The target is DNA-3-methyladenine glycosylase I from Weissella cibaria.

Target sequence: MEKGMERIEKDLQDPVLAAYHEQFGRELRDQNALFERLSLQIYAAGLQWETIVKKMPAYRGLFYDYDVAKVAGMSPDELADQVDHYPDVIKNHAKLTATITNATVIKRLSAGETSFIDYLTSLLPEGLPVAGPRTELADLAVTISKQMKKDGFSFTGPSTVQVFLDSIELFKPQRQAD

Starting binder sequence: QIKLSEEFIQMLEKYEEIYEENFADMTEEEMEEEDDEDDDDGEPTPAQLFRILSFELFSYLIRYVYRPQ

All structures and outcomes described here are computational predictions, not measurements.

The first candidate carries S54K/R67I, in helix 3 and the C-terminal loop of the binder. The starting design cannot be placed reliably on the target, so neither original residue has assignable contacts. Predicted affinity is essentially unchanged. The placement stays uncertain, and the starting design remains the template, the best design so far.

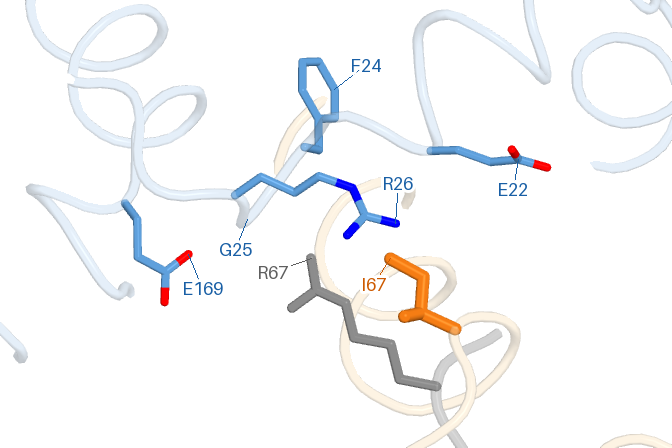
R67I near target F24, R26 and E169, with the old side chain in gray, the new one in orange and target residues in blue. The close-ups each come from a single predicted structure, whose polar contacts are dashed; the description keeps to bonds found in a majority of the models.

E16K/R67W alters helix 1 and the same loop, again at residues without defined partners. The pair is computed to be unfavorable and is dropped. No dependable binding mode emerges to explain why.

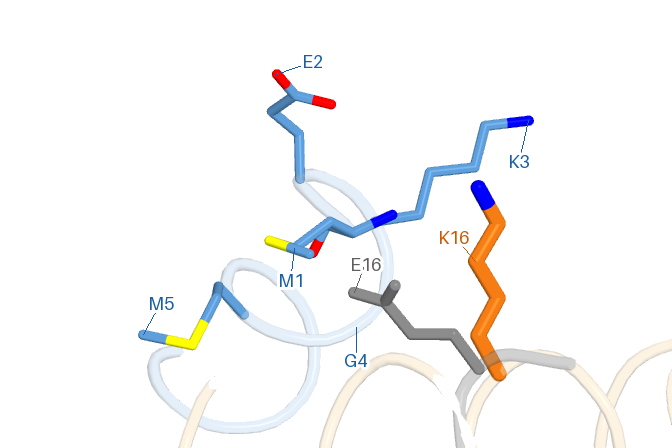
E16K beside target M1, K3 and G4.

E16F/E32D replaces glutamates in helices 1 and 2 whose contacts are likewise unknown. Affinity is expected to stay about the same, and the template stands. Binder F16 now lies against target M1 and G4, while D32 meets target L47, hydrogen-bonds to N92 and forms a salt bridge with K95. These plausible contacts bring no computed gain.

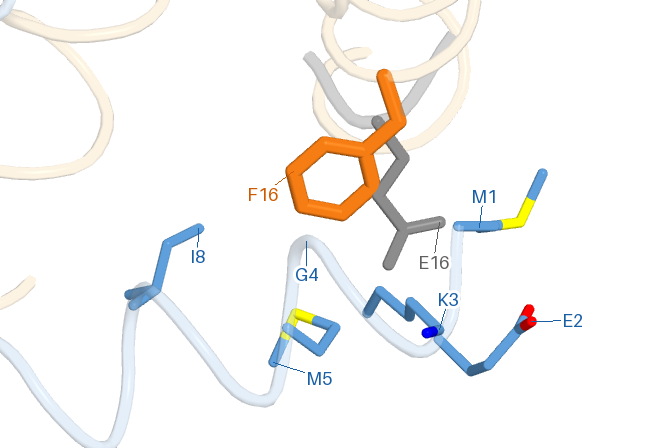
E16F near target M1, G4 and M5.

F50Y/S59L changes two helix 3 residues that have no established contacts in the template. This candidate is expected to enhance affinity and becomes the template. Binder Y50 rests on target Q48, and L59 on target F24 and D166. Leucine probably suits the F24 ring better than a small polar serine does, although either mutation could account for the gain.

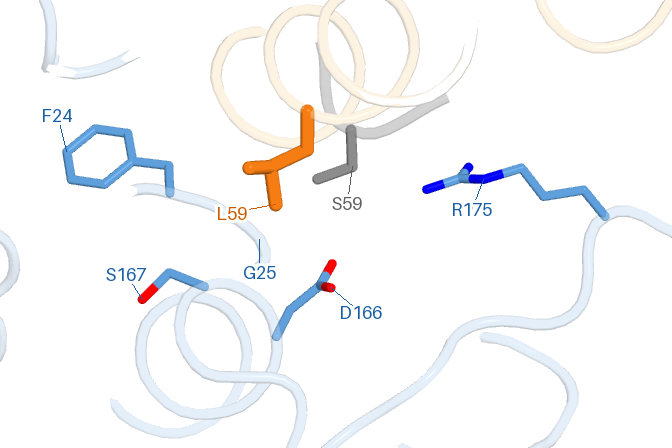
S59L with target F24, D166 and S167.

D39E/A47T involves the acidic loop before helix 3 and the helix itself, where neither old residue engages the target consistently. The computed effect is neutral, and the pair is not kept. Binder E39 hydrogen-bonds to target S159 and T160, and through its backbone to K149, while T47 touches target G46. Packing lost at target M5, F24 and F155 may offset these additions.

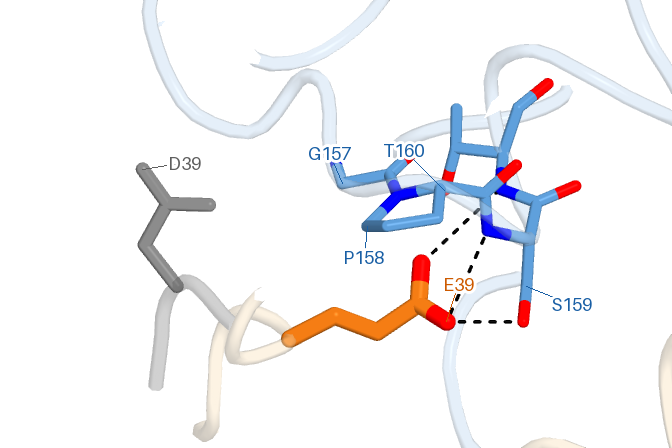
D39E near target G157 to T160, with the old binder overlaid on the new pose.

D39I/P44Y substitutes two loop residues that also lack lasting contacts. It is computed to be strongly favorable and becomes the template. In a shifted pose, binder I39 packs against target V142 and P158. Binder Y44 lies across target A138, P158, S159 and Q162, hydrogen-bonding to Q162 and the P158 backbone. Covering this partly nonpolar patch likely anchors the loop, but the two mutations cannot be separated, and a new salt bridge from binder E7 to target R134 may contribute.

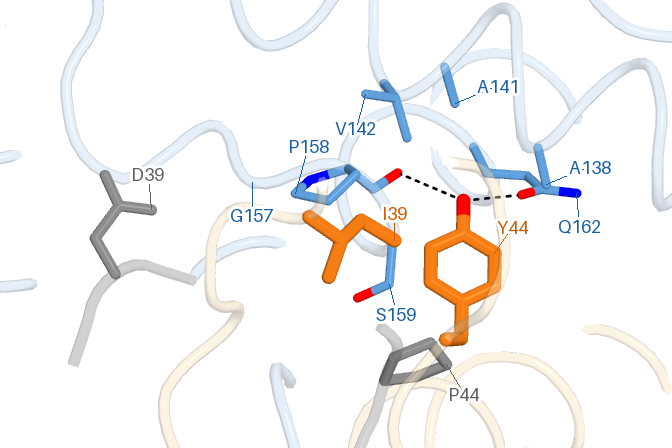
D39I/P44Y against target A138, V142, P158 and Q162.

D38E/Q48E lengthens a loop aspartate that pairs with target K149 and adds a charge to a helix 3 residue resting on target S159. A large reduction in affinity is expected, so the template is retained. Binder E38 contacts target G157 instead of K149, E48 stays on target S159, and binder D36 loses contacts with target G157 and S159. Keeping the charge at position 38 may not suffice when its reach changes, though Q48E could also be responsible.

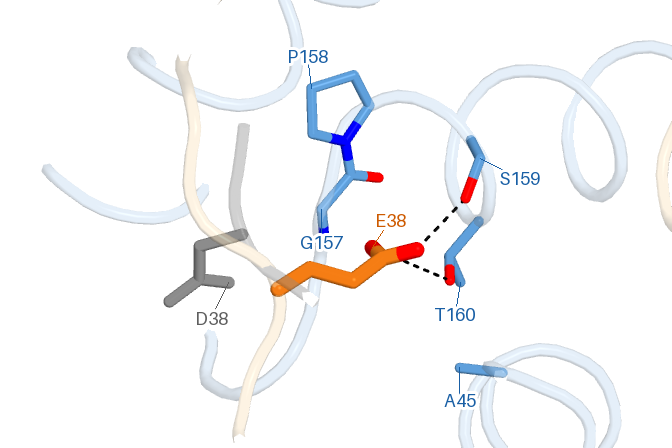
D38E near target G157 and S159, with the old binder superimposed on the new pose.

In L12Y/E32S, the original helix 1 leucine touches target M1, and the helix 2 glutamate touches target L47 and I90. The mutations are computed to be favorable, and both enter the template. Binder Y12 reaches target G4 as well as M1. Binder S32 keeps the earlier packing and adds backbone hydrogen bonds to target N92 and K95, while binder E34 gains contacts with target A45, G46 and K95. The smaller serine may let this backbone settle closer, and the tyrosine may cover more surface.

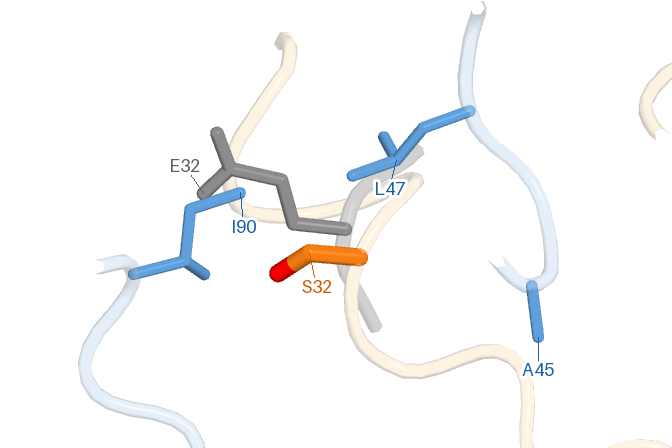
E32S beside target A45, L47 and I90.

E56R/Y66L modifies helix 3, where E56 forms a salt bridge with target R134, close to the target's acidic D166, and Y66 leans on target L12. The pair is expected to reduce affinity sharply and is discarded. Binder L66 still meets target L12, but R56 puts a positive charge against target R134. Trading attraction for repulsion is the likeliest cause.

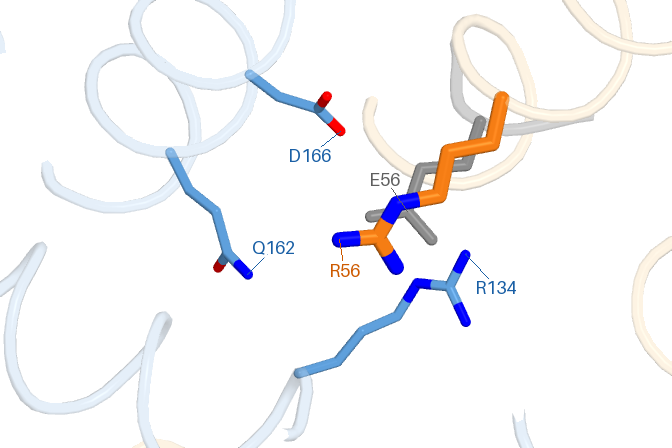
E56R with target R134, Q162 and D166.

I2R/Y15W replaces an N-terminal isoleucine lying on target E9 and a helix 1 tyrosine that grazes target R7 and Q48. The computed result is highly unfavorable, leaving the template in place. Binder W15 packs against target Q48, but R2 finds no stable partner, despite being opposite in charge to target E9. Binder S32 also loses its backbone hydrogen bonds, so the cost may partly arise away from the mutated sites.

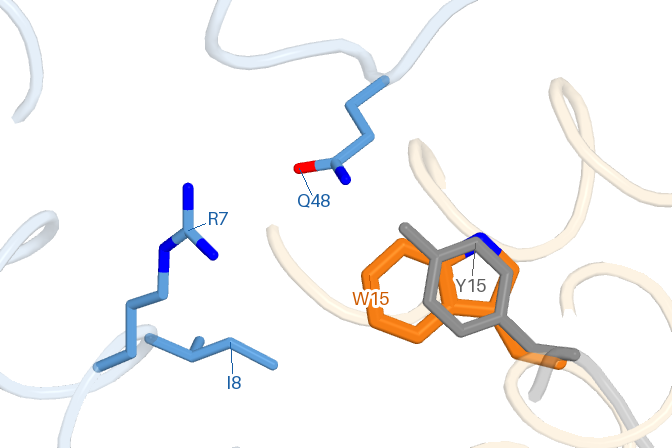
Y15W near target R7, I8 and Q48.

D36N/Y64D changes a loop aspartate that hydrogen-bonds to the backbone and side chains of target S159 and T160, and a helix 3 tyrosine in marginal contact with target R175. Expected affinity falls steeply, and neither mutation is kept. Binder D64 gains a salt bridge with target R175, but N36 leaves its site for target N92. A carboxylate is well suited to the backbone amides and hydroxyls at the start of a helix, and neutral asparagine probably substitutes poorly.

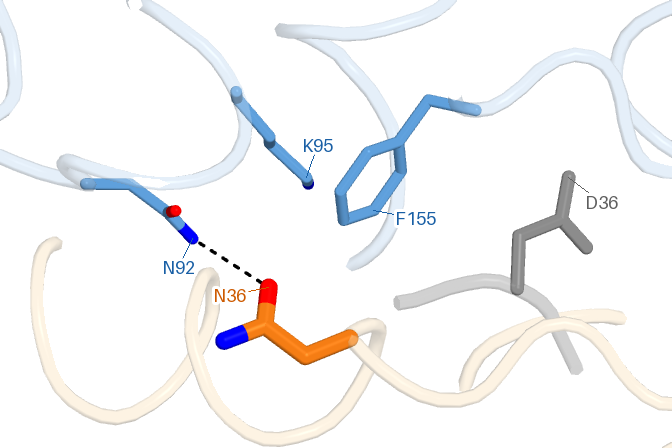
D36N near target N92, K95 and F155, with the old binder overlaid on the new pose.

S5V/F55P combines a loop serine that has no persistent partner with a helix 3 phenylalanine nestled among target F24, Q41, W49, V163 and S167. This candidate is computed to be very unfavorable and is set aside. The binder can no longer be positioned with confidence. Proline removes the aromatic ring and tends to disrupt helices, making F55P the more probable cause.

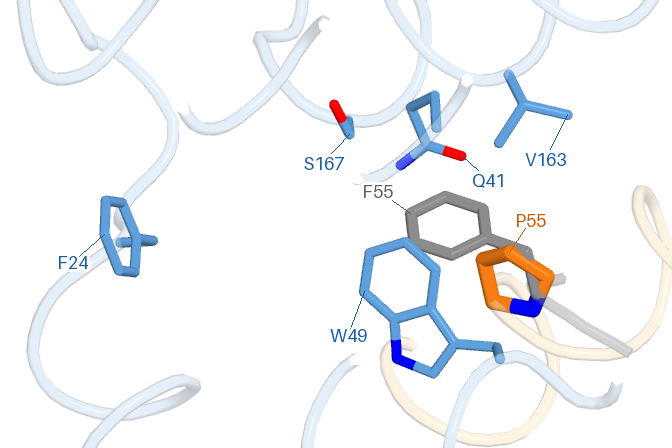
F55P among target F24, Q41, W49, V163 and S167.

D38L/G42K alters the loop aspartate paired with target K149 and a glycine that skims target A138, D139 and V142. It is expected to reduce affinity greatly and is not adopted. Binder L38 touches target V142, while K42 makes no sustained contact. Both replacements of D38 forfeit the K149 salt bridge, suggesting that it matters, although losing glycine's flexibility could also strain the loop.

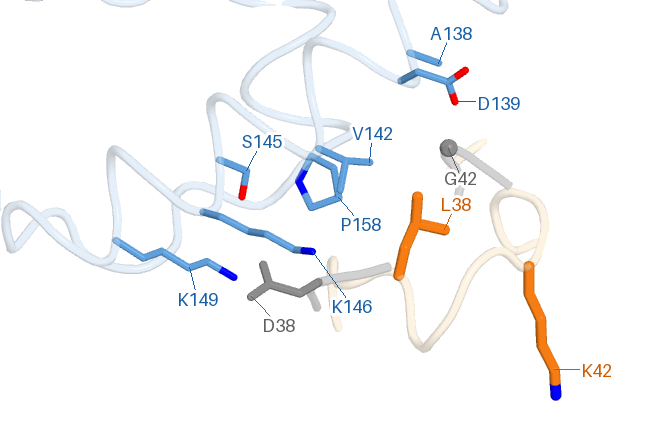
D38L/G42K near target D139, V142 and K149.

I9M/D36L exchanges a helix 1 isoleucine on target M1 and the aspartate bonded to target S159 and T160. The pair is computed to be markedly unfavorable, and the template holds. Binder M9 preserves the contact with target M1, but the pose shifts and L36 only brushes target F155. As with asparagine, the hydrogen bonds to target S159 and T160 disappear, which points to a need for aspartate here.

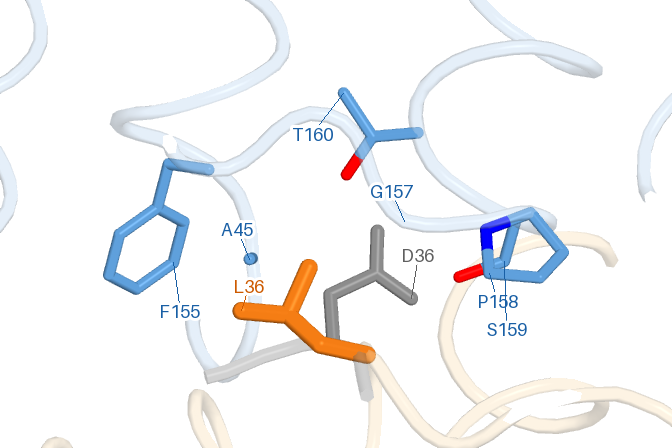
D36L with target F155, S159 and T160.

Y15S/E56Q shortens the tyrosine at the edge of target R7 and Q48 and neutralizes the glutamate paired with target R134. Affinity is expected to drop substantially, so the candidate is rejected. Binder S15 has no regular contact, while Q56 hydrogen-bonds to target R134 and D166. Together with E56R, this suggests that the salt bridge outweighs any repulsion from target D166, though removing the tyrosine ring may add to the loss.

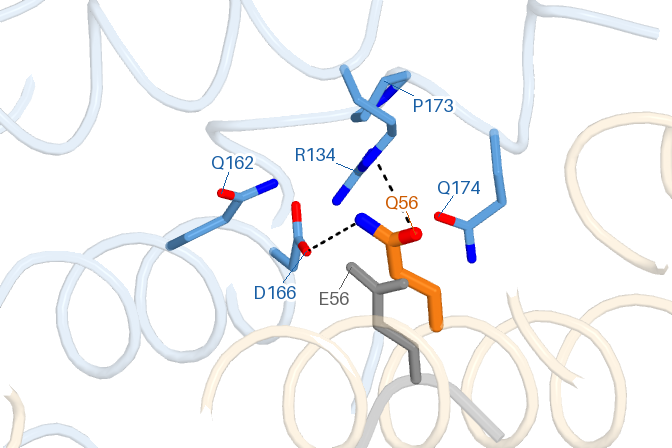
E56Q beside target R134, Q162 and D166.

The best design overall is L12Y/E32S/D39I/P44Y/F50Y/S59L. It has a confidently modelled interface and is expected to enhance affinity greatly over the start.

Final binder sequence: QIKLSEEFIQMYEKYEEIYEENFADMTEEEMSEEDDEDIDDGEYTPAQLYRILSFELFLYLIRYVYRPQ

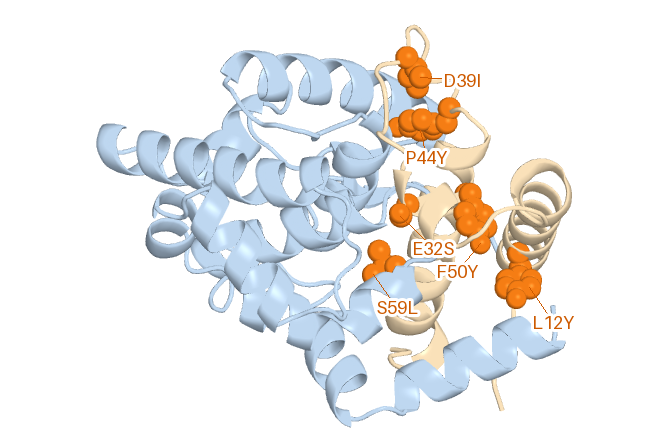
The final complex, with the target in pale blue, the binder in pale orange and the mutated side chains as orange spheres.

The predictions favor a binder whose helix 3 presents aromatic and aliphatic side chains: F55 among target F24, W49 and V163, F58 against target I8, L12 and W49, L59 on target F24, and Y50 on target Q48. Charged residues complement this face, with binder E56 pairing with target R134, and R63 with target D166 and E169.

In the preceding loop, they favor short acids at binder positions 36 and 38, facing target S159/T160 and K149 respectively, and a branched nonpolar residue at 39 together with tyrosine at 44, around target P158. A small residue at binder position 32 combined with an aromatic at 12 is also favored.

The changes to avoid are replacing binder D36 or D38, neutralizing or reversing the charge at 56, and placing proline at 55. Candidates altering binder Y15 also fare poorly, which its light contacts do not readily explain. Because every candidate carries paired mutations, these single-position preferences remain inferences.